A leucine near the start of a helix, right beside an aspartate and a serine, is the landmark of our site. It belongs to an acyl carrier protein from Bacillota, and the binder facing it is a nanobody.

Here is the target: MDKLLEILQEVNETVDYTKEEHLIDKGILDSLAILALVTEIENEFDIEISPINLVPANFNSMESLMAMINQIKEEQ

And here is the starting nanobody: QVQLVETGGGSVQAGDSLTLSCAASERTLSTWVTGWYRQVPGKEREPVAALLPSRGMTNYADSVEGRFTISRDNAKNTMYLRMSSLKPEDTAVYYCAALWFSRGSRMYYYWGQGTQVTVSS

The predicted pose of the binder on its target:
Amino acid sequence: MDKLLEILQEVNETVDYTKEEHLIDKGILDSLAILALVTEIENEFDIEISPINLVPANFNSMESLMAMINQIKEEQ
Amino acid sequence: QVQLVETGGGSVQAGDSLTLSCAASERTLSTWVTGWYRQVPGKEREPVAALLPSRGMTNYADSVEGRFTISRDNAKNTMYLRMSSLKPEDTAVYYCAALWFSRGSRMYYYWGQGTQVTVSS
């Protein structure tokens, strides 16, 4: 969790990621930022994120992102 | 310091094709996330296409999917947007963008100055 927070703060340090649930819907994460976030997460957590996971439900909050990461790690 | 320069804009008729180019001043396009945005006056800038070169991942707006193709030429440090079957609603200023990112640093967007595309019937 702490590593994910650090990566998200690199995108936008002013957001309270413990409370924000509309990162995609509010435009805090745009198309380019989502792809950069994928890269940083893959490197930090040593996983491969398939395109099927690139949906708003997985990216709208830090909690949903961490849940996606944990699910992918379990499958590997 | 990175500069992005768009070229290839202009006026065309509906149904025509047009290719935009975005040249980078440094070797940025082989590893960075890059893309195209467009803006119609009075509306917010909207994403059109994005490319993650390390994975070959692309993403297109629903309104352009099947008609537009993003690509890159690493030897020329240039990104392209091939637009086919153009419609009047594609009229906008098109911006290329590159996103620099590295662990331990804030992510930073580089933007071009924009190139006008006008599609008339």
């Amino acid at each position: 969790m702490d590593k994910l927070l650090e990566i998200l703060q690199e995108v936008n340090e002013t957001v309270d990621y413990t409370k924000e649930e509309h990162l995609i819907d509010k435009g805090i994460l745009d198309s380019l930022a989502i792809l950069a976030l994928v890269t940083e997460i893959e490197n930090e957590f040593d996983i491969e994120i398939s395109p099927i996971n690139l949906v708003p439900a997985n990216f709208n909050s830090m909690e949903s992102l961490m849940a996606m990461i944990n699910q992918i790690k379990e499958e590997q | 310091q990175v500069q992005l320069v768009e070229t290839g804009g202009g006026s065309v008729q509906a149904g025509d094709s047009l290719t935009l180019s975005c040249a980078a001043s440094e070797r940025t396009l082989s590893t960075w996330v890059t893309g195209w945005y467009r803006q119609v006056p009075g509306k917010e800038r909207e994403p059109v296409a994005a490319l993650l070169p390390s994975r070959g991942m692309t993403n297109y707006a629903d309104s352009v999917e099947g008609r537009f193709t993003i690509s890159r030429d690493n030897a020329k440090n240039t990104m392209y947007l091939r637009m086919s079957s153009l419609k009047p609603e594609d009229t906008a200023v098109y911006y290329c963008a590159a996103l620099w990112f590295s662990r331990g640093s804030r992510m930073y967007y580089y933007w071009g100055q924009g190139t006008q595309v006008t599609v008339s019937s």

Numbering runs sequentially along each chain, without an antibody scheme. Every structure and change in binding is computed, with nothing measured. Substitutions are always in the binder, and each design is compared with the best so far, which I call the template.

We begin in CDR3, with Leu99 to Ile and Met107 to Gly. Leu99 rests on the target's Leu32 and Ala36, while Met107 lies against Glu10, Val11 and Ala36. Per the model, the pair probably impairs recognition, so the template stays. No reliable complex emerges. Glycine may leave a hydrophobic patch uncovered, though isoleucine could share the blame.

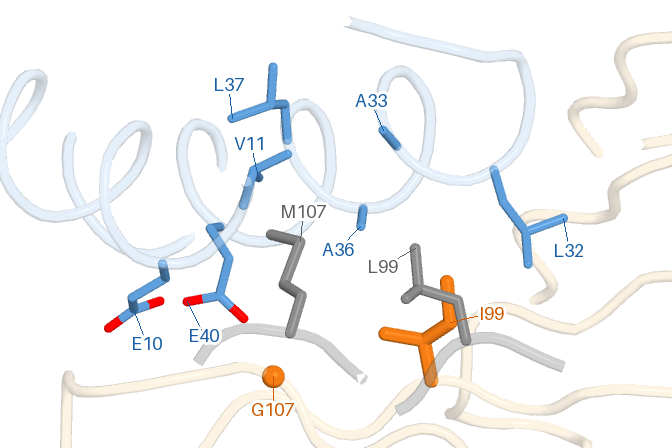
Met107 to Gly and Leu99 to Ile near the target's Val11, Leu32 and Ala36, with old side chains gray, new ones orange and target residues blue. Only one of the repeated predictions is pictured each time, with dashes for its possible hydrogen bonds; some don't hold up in repeat predictions, and the text doesn't count them.

Now take Phe101 to Tyr, where the ring sits against the target's Ala36, Thr39 and Glu40. This variant's affinity is estimated to be higher, and it becomes the template. Tyrosine keeps those contacts and adds a hydrogen bond to Thr39, so a hydroxyl seems to suit this partly polar surface. The binder's Asn59 and Arg103 also gain hydrogen bonds.

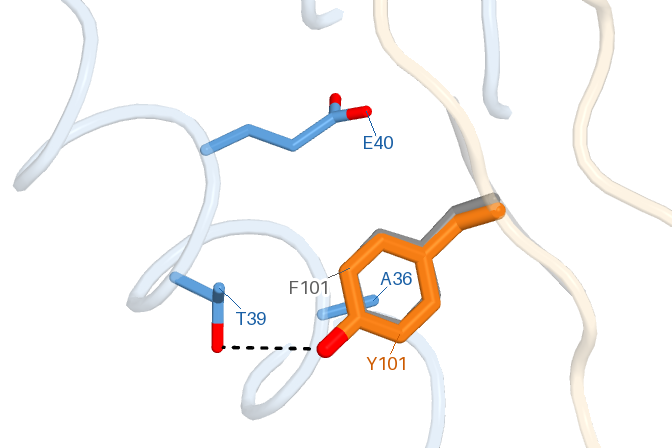
Phe101 to Tyr beside the target's Ala36, Thr39 and Glu40.

The binder is next altered by Leu51 to Ile and Leu99 to Tyr. Leu51, in CDR2, only grazes the target's Leu35, and Leu99 leans on its Leu32. The predicted grip is greatly loosened, and we discard both. The model cannot place this binder convincingly; perhaps tyrosine is too bulky at 99.

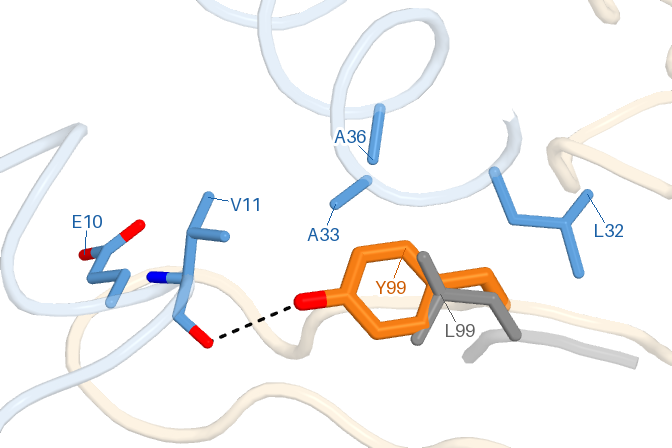
Leu99 to Tyr near the target's Leu32, Ala33 and Ala36.

Consider Leu52 to Asn, Met57 to Leu and Met107 to Phe. On the target, Leu52 touches Leu35; Met57 spans Leu35, Val38, Pro51 and Leu54; and Met107 covers Glu10, Val11 and Ala36. The modelled interface binds better, giving a new template. Asn52 hydrogen-bonds to Thr39 and the Leu35 backbone, while Leu57 keeps only Val38 and Pro51. Phe107 retains a backbone hydrogen bond with Glu10 and extends to Ala33 and Leu37. Added polar bonds and fuller hydrophobic cover may both help.

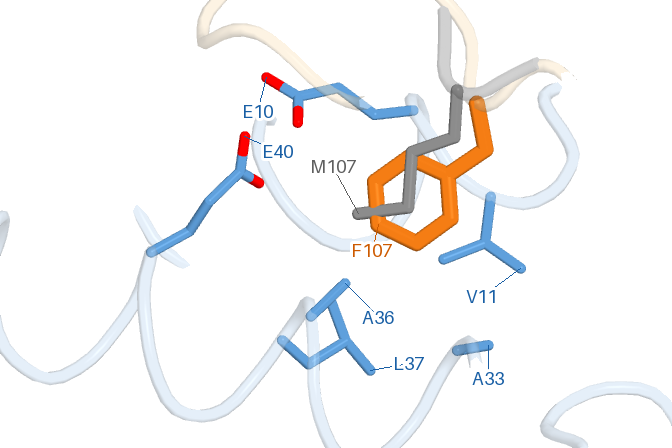
Met107 to Phe among the target's Val11, Ala33, Ala36 and Leu37.

The next design combines Gly35 to Leu, Gly104 to Pro and Tyr109 to Phe. Gly35 just brushes the target's Leu32, Gly104 bonds to Glu10 through its backbone, and Tyr109 hydrogen-bonds to Asp30. Here's the takeaway: predicted binding deteriorates sharply, and the template stands. There is no dependable complex to inspect, but proline lacks a backbone NH and phenylalanine lacks the hydroxyl, so both bonds may be lost.

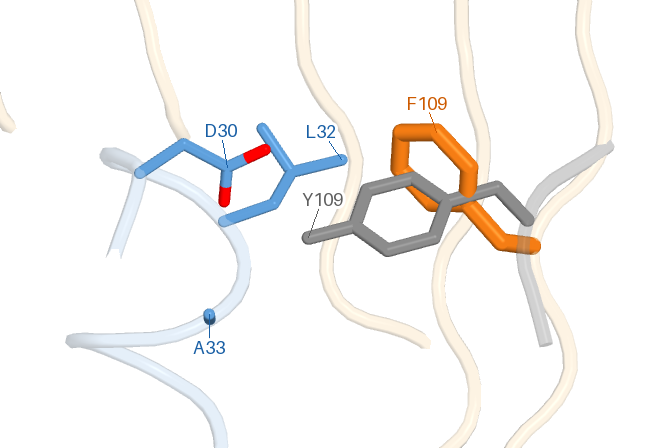
Tyr109 to Phe, laid onto the earlier pose, near the target's Asp30 and Leu32.

Now we have Thr34 to Ala, Tyr101 to Asn and Arg103 to Ser. Thr34 hardly meets the target, Tyr101 lies over its Ala36, Thr39 and Glu40, and Arg103 forms salt bridges with Glu6, Glu10 and Glu44. In the model, this variant behaves as a badly compromised binder, and it is dropped. Asn101 only skims Glu10, Ser103 has no stable partner, and Gly104 loses its bond. These short side chains probably cannot replace the ring and the charge.

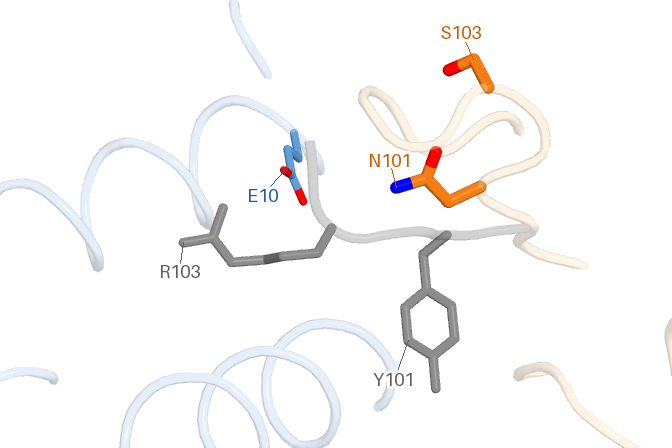
Arg103 to Ser and Tyr101 to Asn near the target's Glu10, with the old binder laid onto the new pose.

Staying in CDR3, take Ser102 to Arg and Arg106 to Pro. Ser102 is marginally in touch with the target's Glu10 and Glu40, and Arg106 pairs with Glu13. Per the model, these substitutions probably enhance recognition, and we carry both forward. Yet the salt bridge disappears and neither newcomer makes substantial contact. Proline might stiffen the loop, but the contacts offer no explanation.

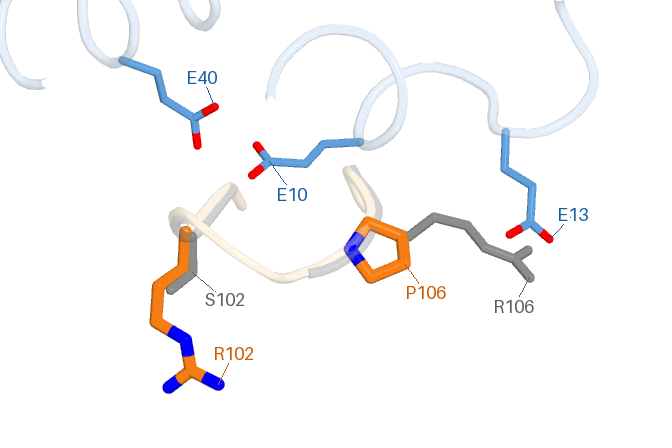
Arg106 to Pro and Ser102 to Arg near the target's Glu10, Glu13 and Glu40.

Then come Trp32 to Tyr in CDR1, with Ser105 to Lys and Tyr108 to Arg in CDR3. Only Ser105 reaches the target, faintly, at Glu10. Affinity is estimated to exceed the template's, so this design takes over. The new residues remain just as peripheral, and the binder's Ser54 loses a hydrogen bond to Thr39. Extra positive charge may attract this acidic target from a distance, although that is conjecture.

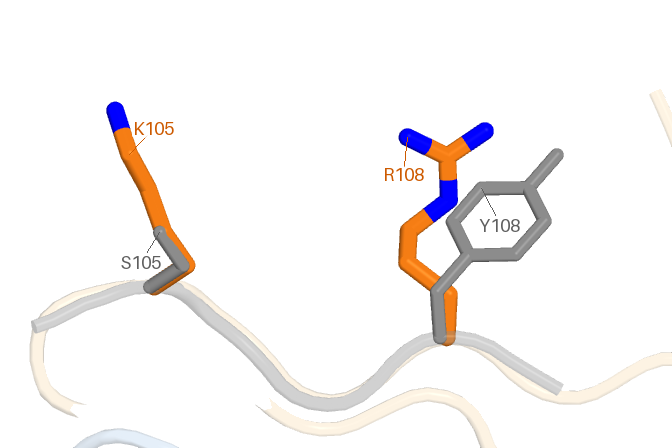
Ser105 to Lys and Tyr108 to Arg, with no target residue near enough to draw.

We alter the binder by Arg102 to Lys, Pro106 to Arg and Phe107 to Arg. The first two sit at the fringe, while Phe107 covers the target's Glu10, Val11, Ala33 and Ala36. The computed grip is much loosened, and we keep the template. Arg106 regains Glu13 and Arg107 pairs with Glu40, but position 107 gives up both alanines and its backbone bond to Glu10. Salt bridges seem a poor trade for that fit.

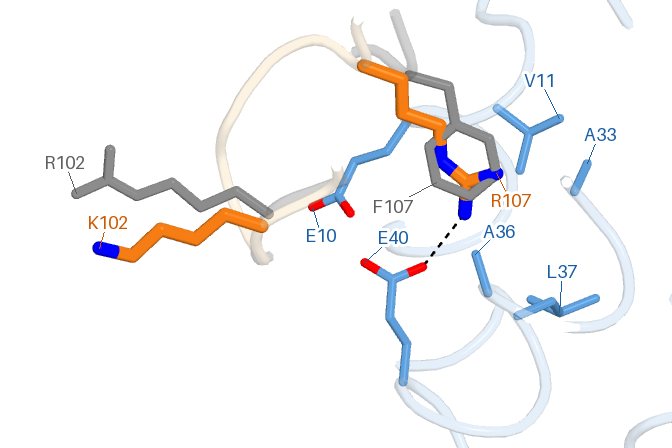
Phe107 to Arg and Arg102 to Lys near the target's Val11, Ala36 and Glu40.

Next are Arg55 to Gly, Arg103 to Asn and Lys105 to Ile. Arg55 pairs with the target's Glu42 and Glu48, Arg103 with Glu6, Glu10 and Glu44, and Lys105 merely grazes Glu10. This interface is predicted to bind far worse, so none is kept. Those salt bridges vanish, along with Asn52's hydrogen bonds, though Asn103 still bonds to Glu40 through its backbone. Lost charge pairing is the likely cause.

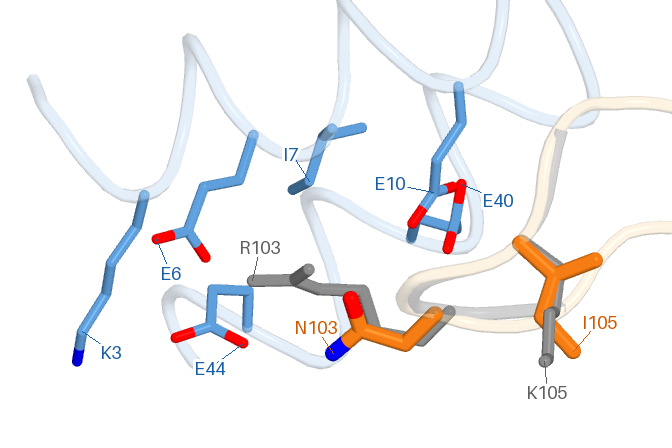
Arg103 to Asn and Lys105 to Ile near the target's Glu6, Glu10 and Glu44.

What about Val33 to Met, Ala97 to Leu and Phe107 to Ile? Val33 nestles against the target's Leu32, Leu35 and Ala36, Ala97 lies just within reach of Leu32, and Phe107 covers the patch around Val11. The takeaway is that expected binding falls steeply, and we pass on it. No credible complex forms. Larger residues may crowd Leu32, or isoleucine may fill the ring's space poorly.

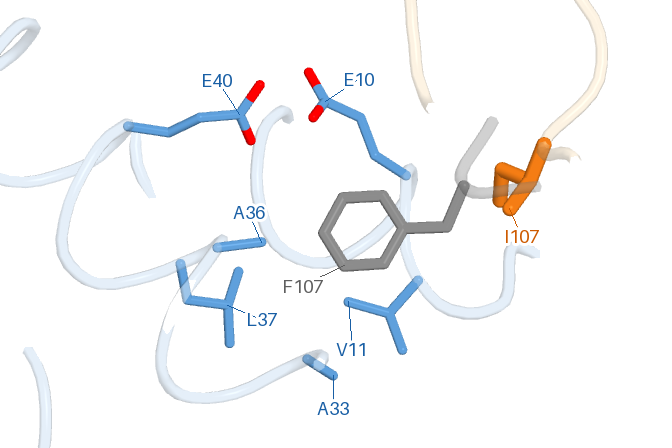
Phe107 to Ile, laid onto the earlier pose, near the target's Val11, Ala33 and Ala36.

Take Gly35 to Arg with Asn52 to Tyr. The glycine scarcely contacts the target's Leu32, and Asn52 bonds to its Thr39 and Leu35 backbone. The variant behaves, computationally, as a much weaker binder and is set aside. Its placement is unresolved, but both replacements are big and may not fit against the helix.

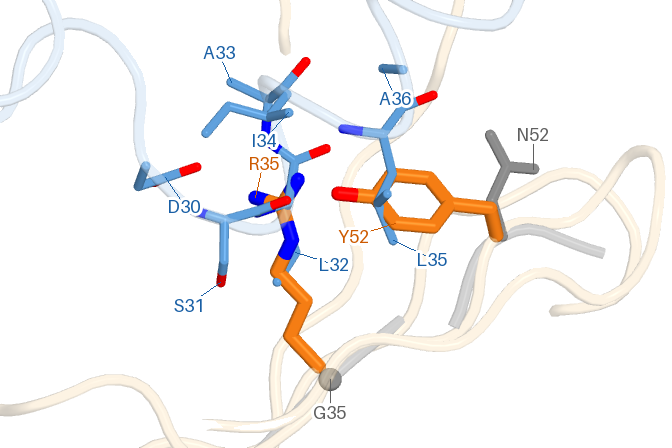
Asn52 to Tyr and Gly35 to Arg, laid onto the earlier pose, near the target's Leu32 and Leu35.

Now Arg103 to Trp joins Tyr109 to Ile. Arg103 sits in the target's glutamate cluster, and Tyr109 contacts Asp30 and Leu32. Per the model, recognition is probably severely impaired, leaving the template in place. No trustworthy arrangement appears. Tryptophan cannot form salt bridges, and isoleucine has no hydroxyl to offer Asp30.

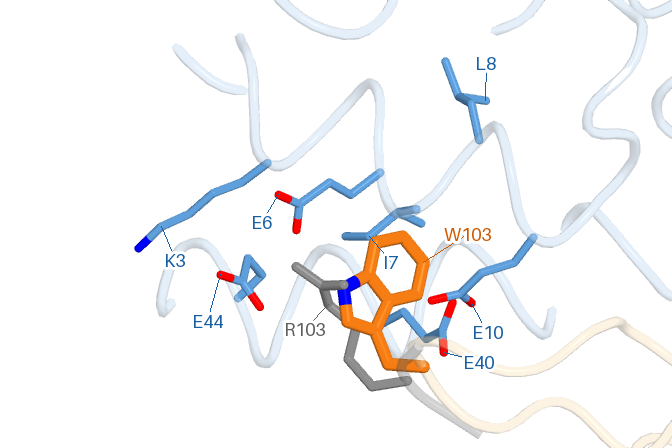
Arg103 to Trp, laid onto the earlier pose, near the target's Glu6, Glu10 and Glu44.

Leu51 to Pro changes a residue in only glancing contact with the target's Leu35. Estimated affinity is far below the template's, so leucine stays. The model settles on no binding mode. With so little contact at stake, I suspect proline distorts the strand supporting CDR2.

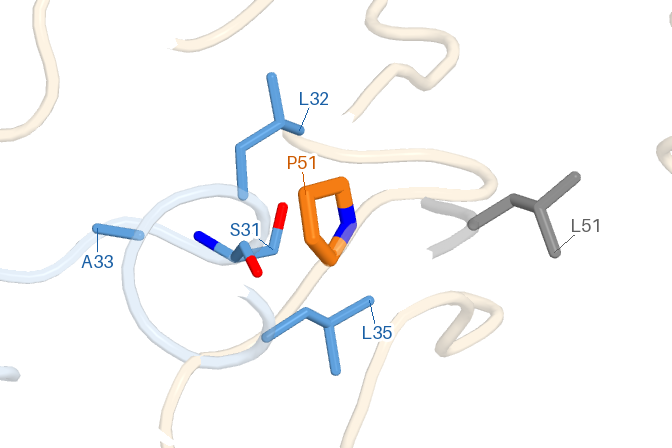
Leu51 to Pro, laid onto the earlier pose, near the target's Leu32 and Leu35.

The binder is altered by Arg55 to Tyr, where arginine pairs with the target's Glu42 and Glu48 and bonds to the Ile49 backbone. The modelled grip loosens, and we retain arginine. Tyrosine rests on Glu42 but makes none of those polar interactions, suggesting that this spot needs charge more than bulk.

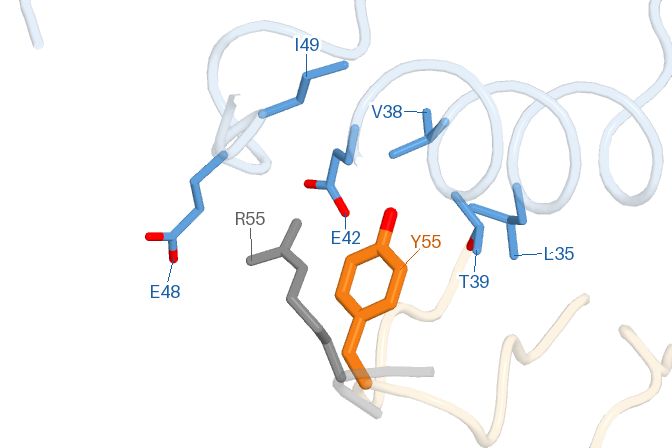
Arg55 to Tyr beside the target's Glu42, Glu48 and Ile49.

Consider Leu57 to Trp, where leucine now lightly touches the target's Leu35, Val38 and Pro51. The interface is computed to bind worse, and the template holds. Tryptophan spreads over Val38, Ile49, Ser50, Pro51 and Leu54, so broader contact is no guarantee of improvement, and the contacts leave this decline unexplained.

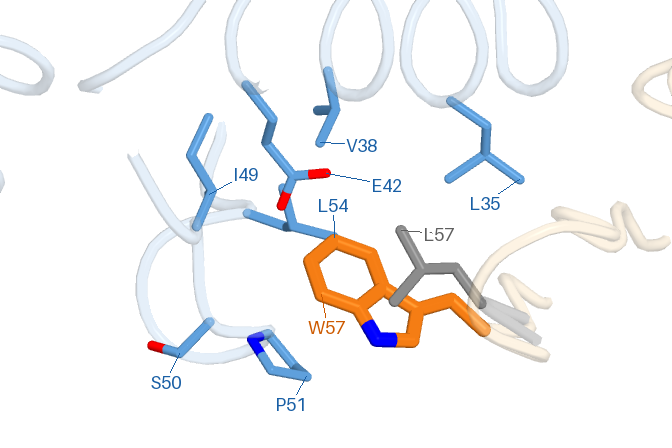
Leu57 to Trp near the target's Val38, Ile49, Pro51 and Leu54.

Our best design is therefore the one that introduced Tyr32, Lys105 and Arg108, on top of Asn52, Leu57, Tyr101, Arg102, Pro106 and Phe107. It is predicted to bind far better than the start, with a confidently modelled interface.

Its sequence is: QVQLVETGGGSVQAGDSLTLSCAASERTLSTYVTGWYRQVPGKEREPVAALNPSRGLTNYADSVEGRFTISRDNAKNTMYLRMSSLKPEDTAVYYCAALWYRRGKPFRYYWGQGTQVTVSS

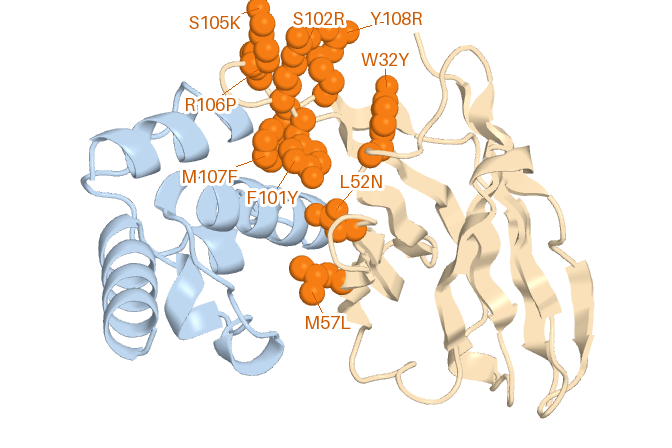
The whole final complex, with the target pale blue, the binder pale orange and side chains that differ from the start as orange spheres.

So what does this target want? The predictions favor a hydrophobic centre, with the binder's Val33 and Leu99 against the target's Leu32, and Phe107 over Val11, Ala33 and Ala36. They favor arginines on either side, at 55 for Glu42 and Glu48, and at 103 for Glu6, Glu10 and Glu44. The best design also has Asn52 bonding to Thr39, Tyr109 to Asp30 and Gly104 to Glu10.

Single substitutions give the firmest evidence: tyrosine over phenylalanine at 101, although its Thr39 bond is absent from the final model, arginine over tyrosine at 55, leucine over tryptophan at 57, and no proline at 51. More tentatively, the predictions argue against enlarging binder positions 33, 35 and 99, removing Arg103, or placing charge at 107. They favor keeping positive charge facing the glutamates or around the rim, and leaving the centre snug and nonpolar.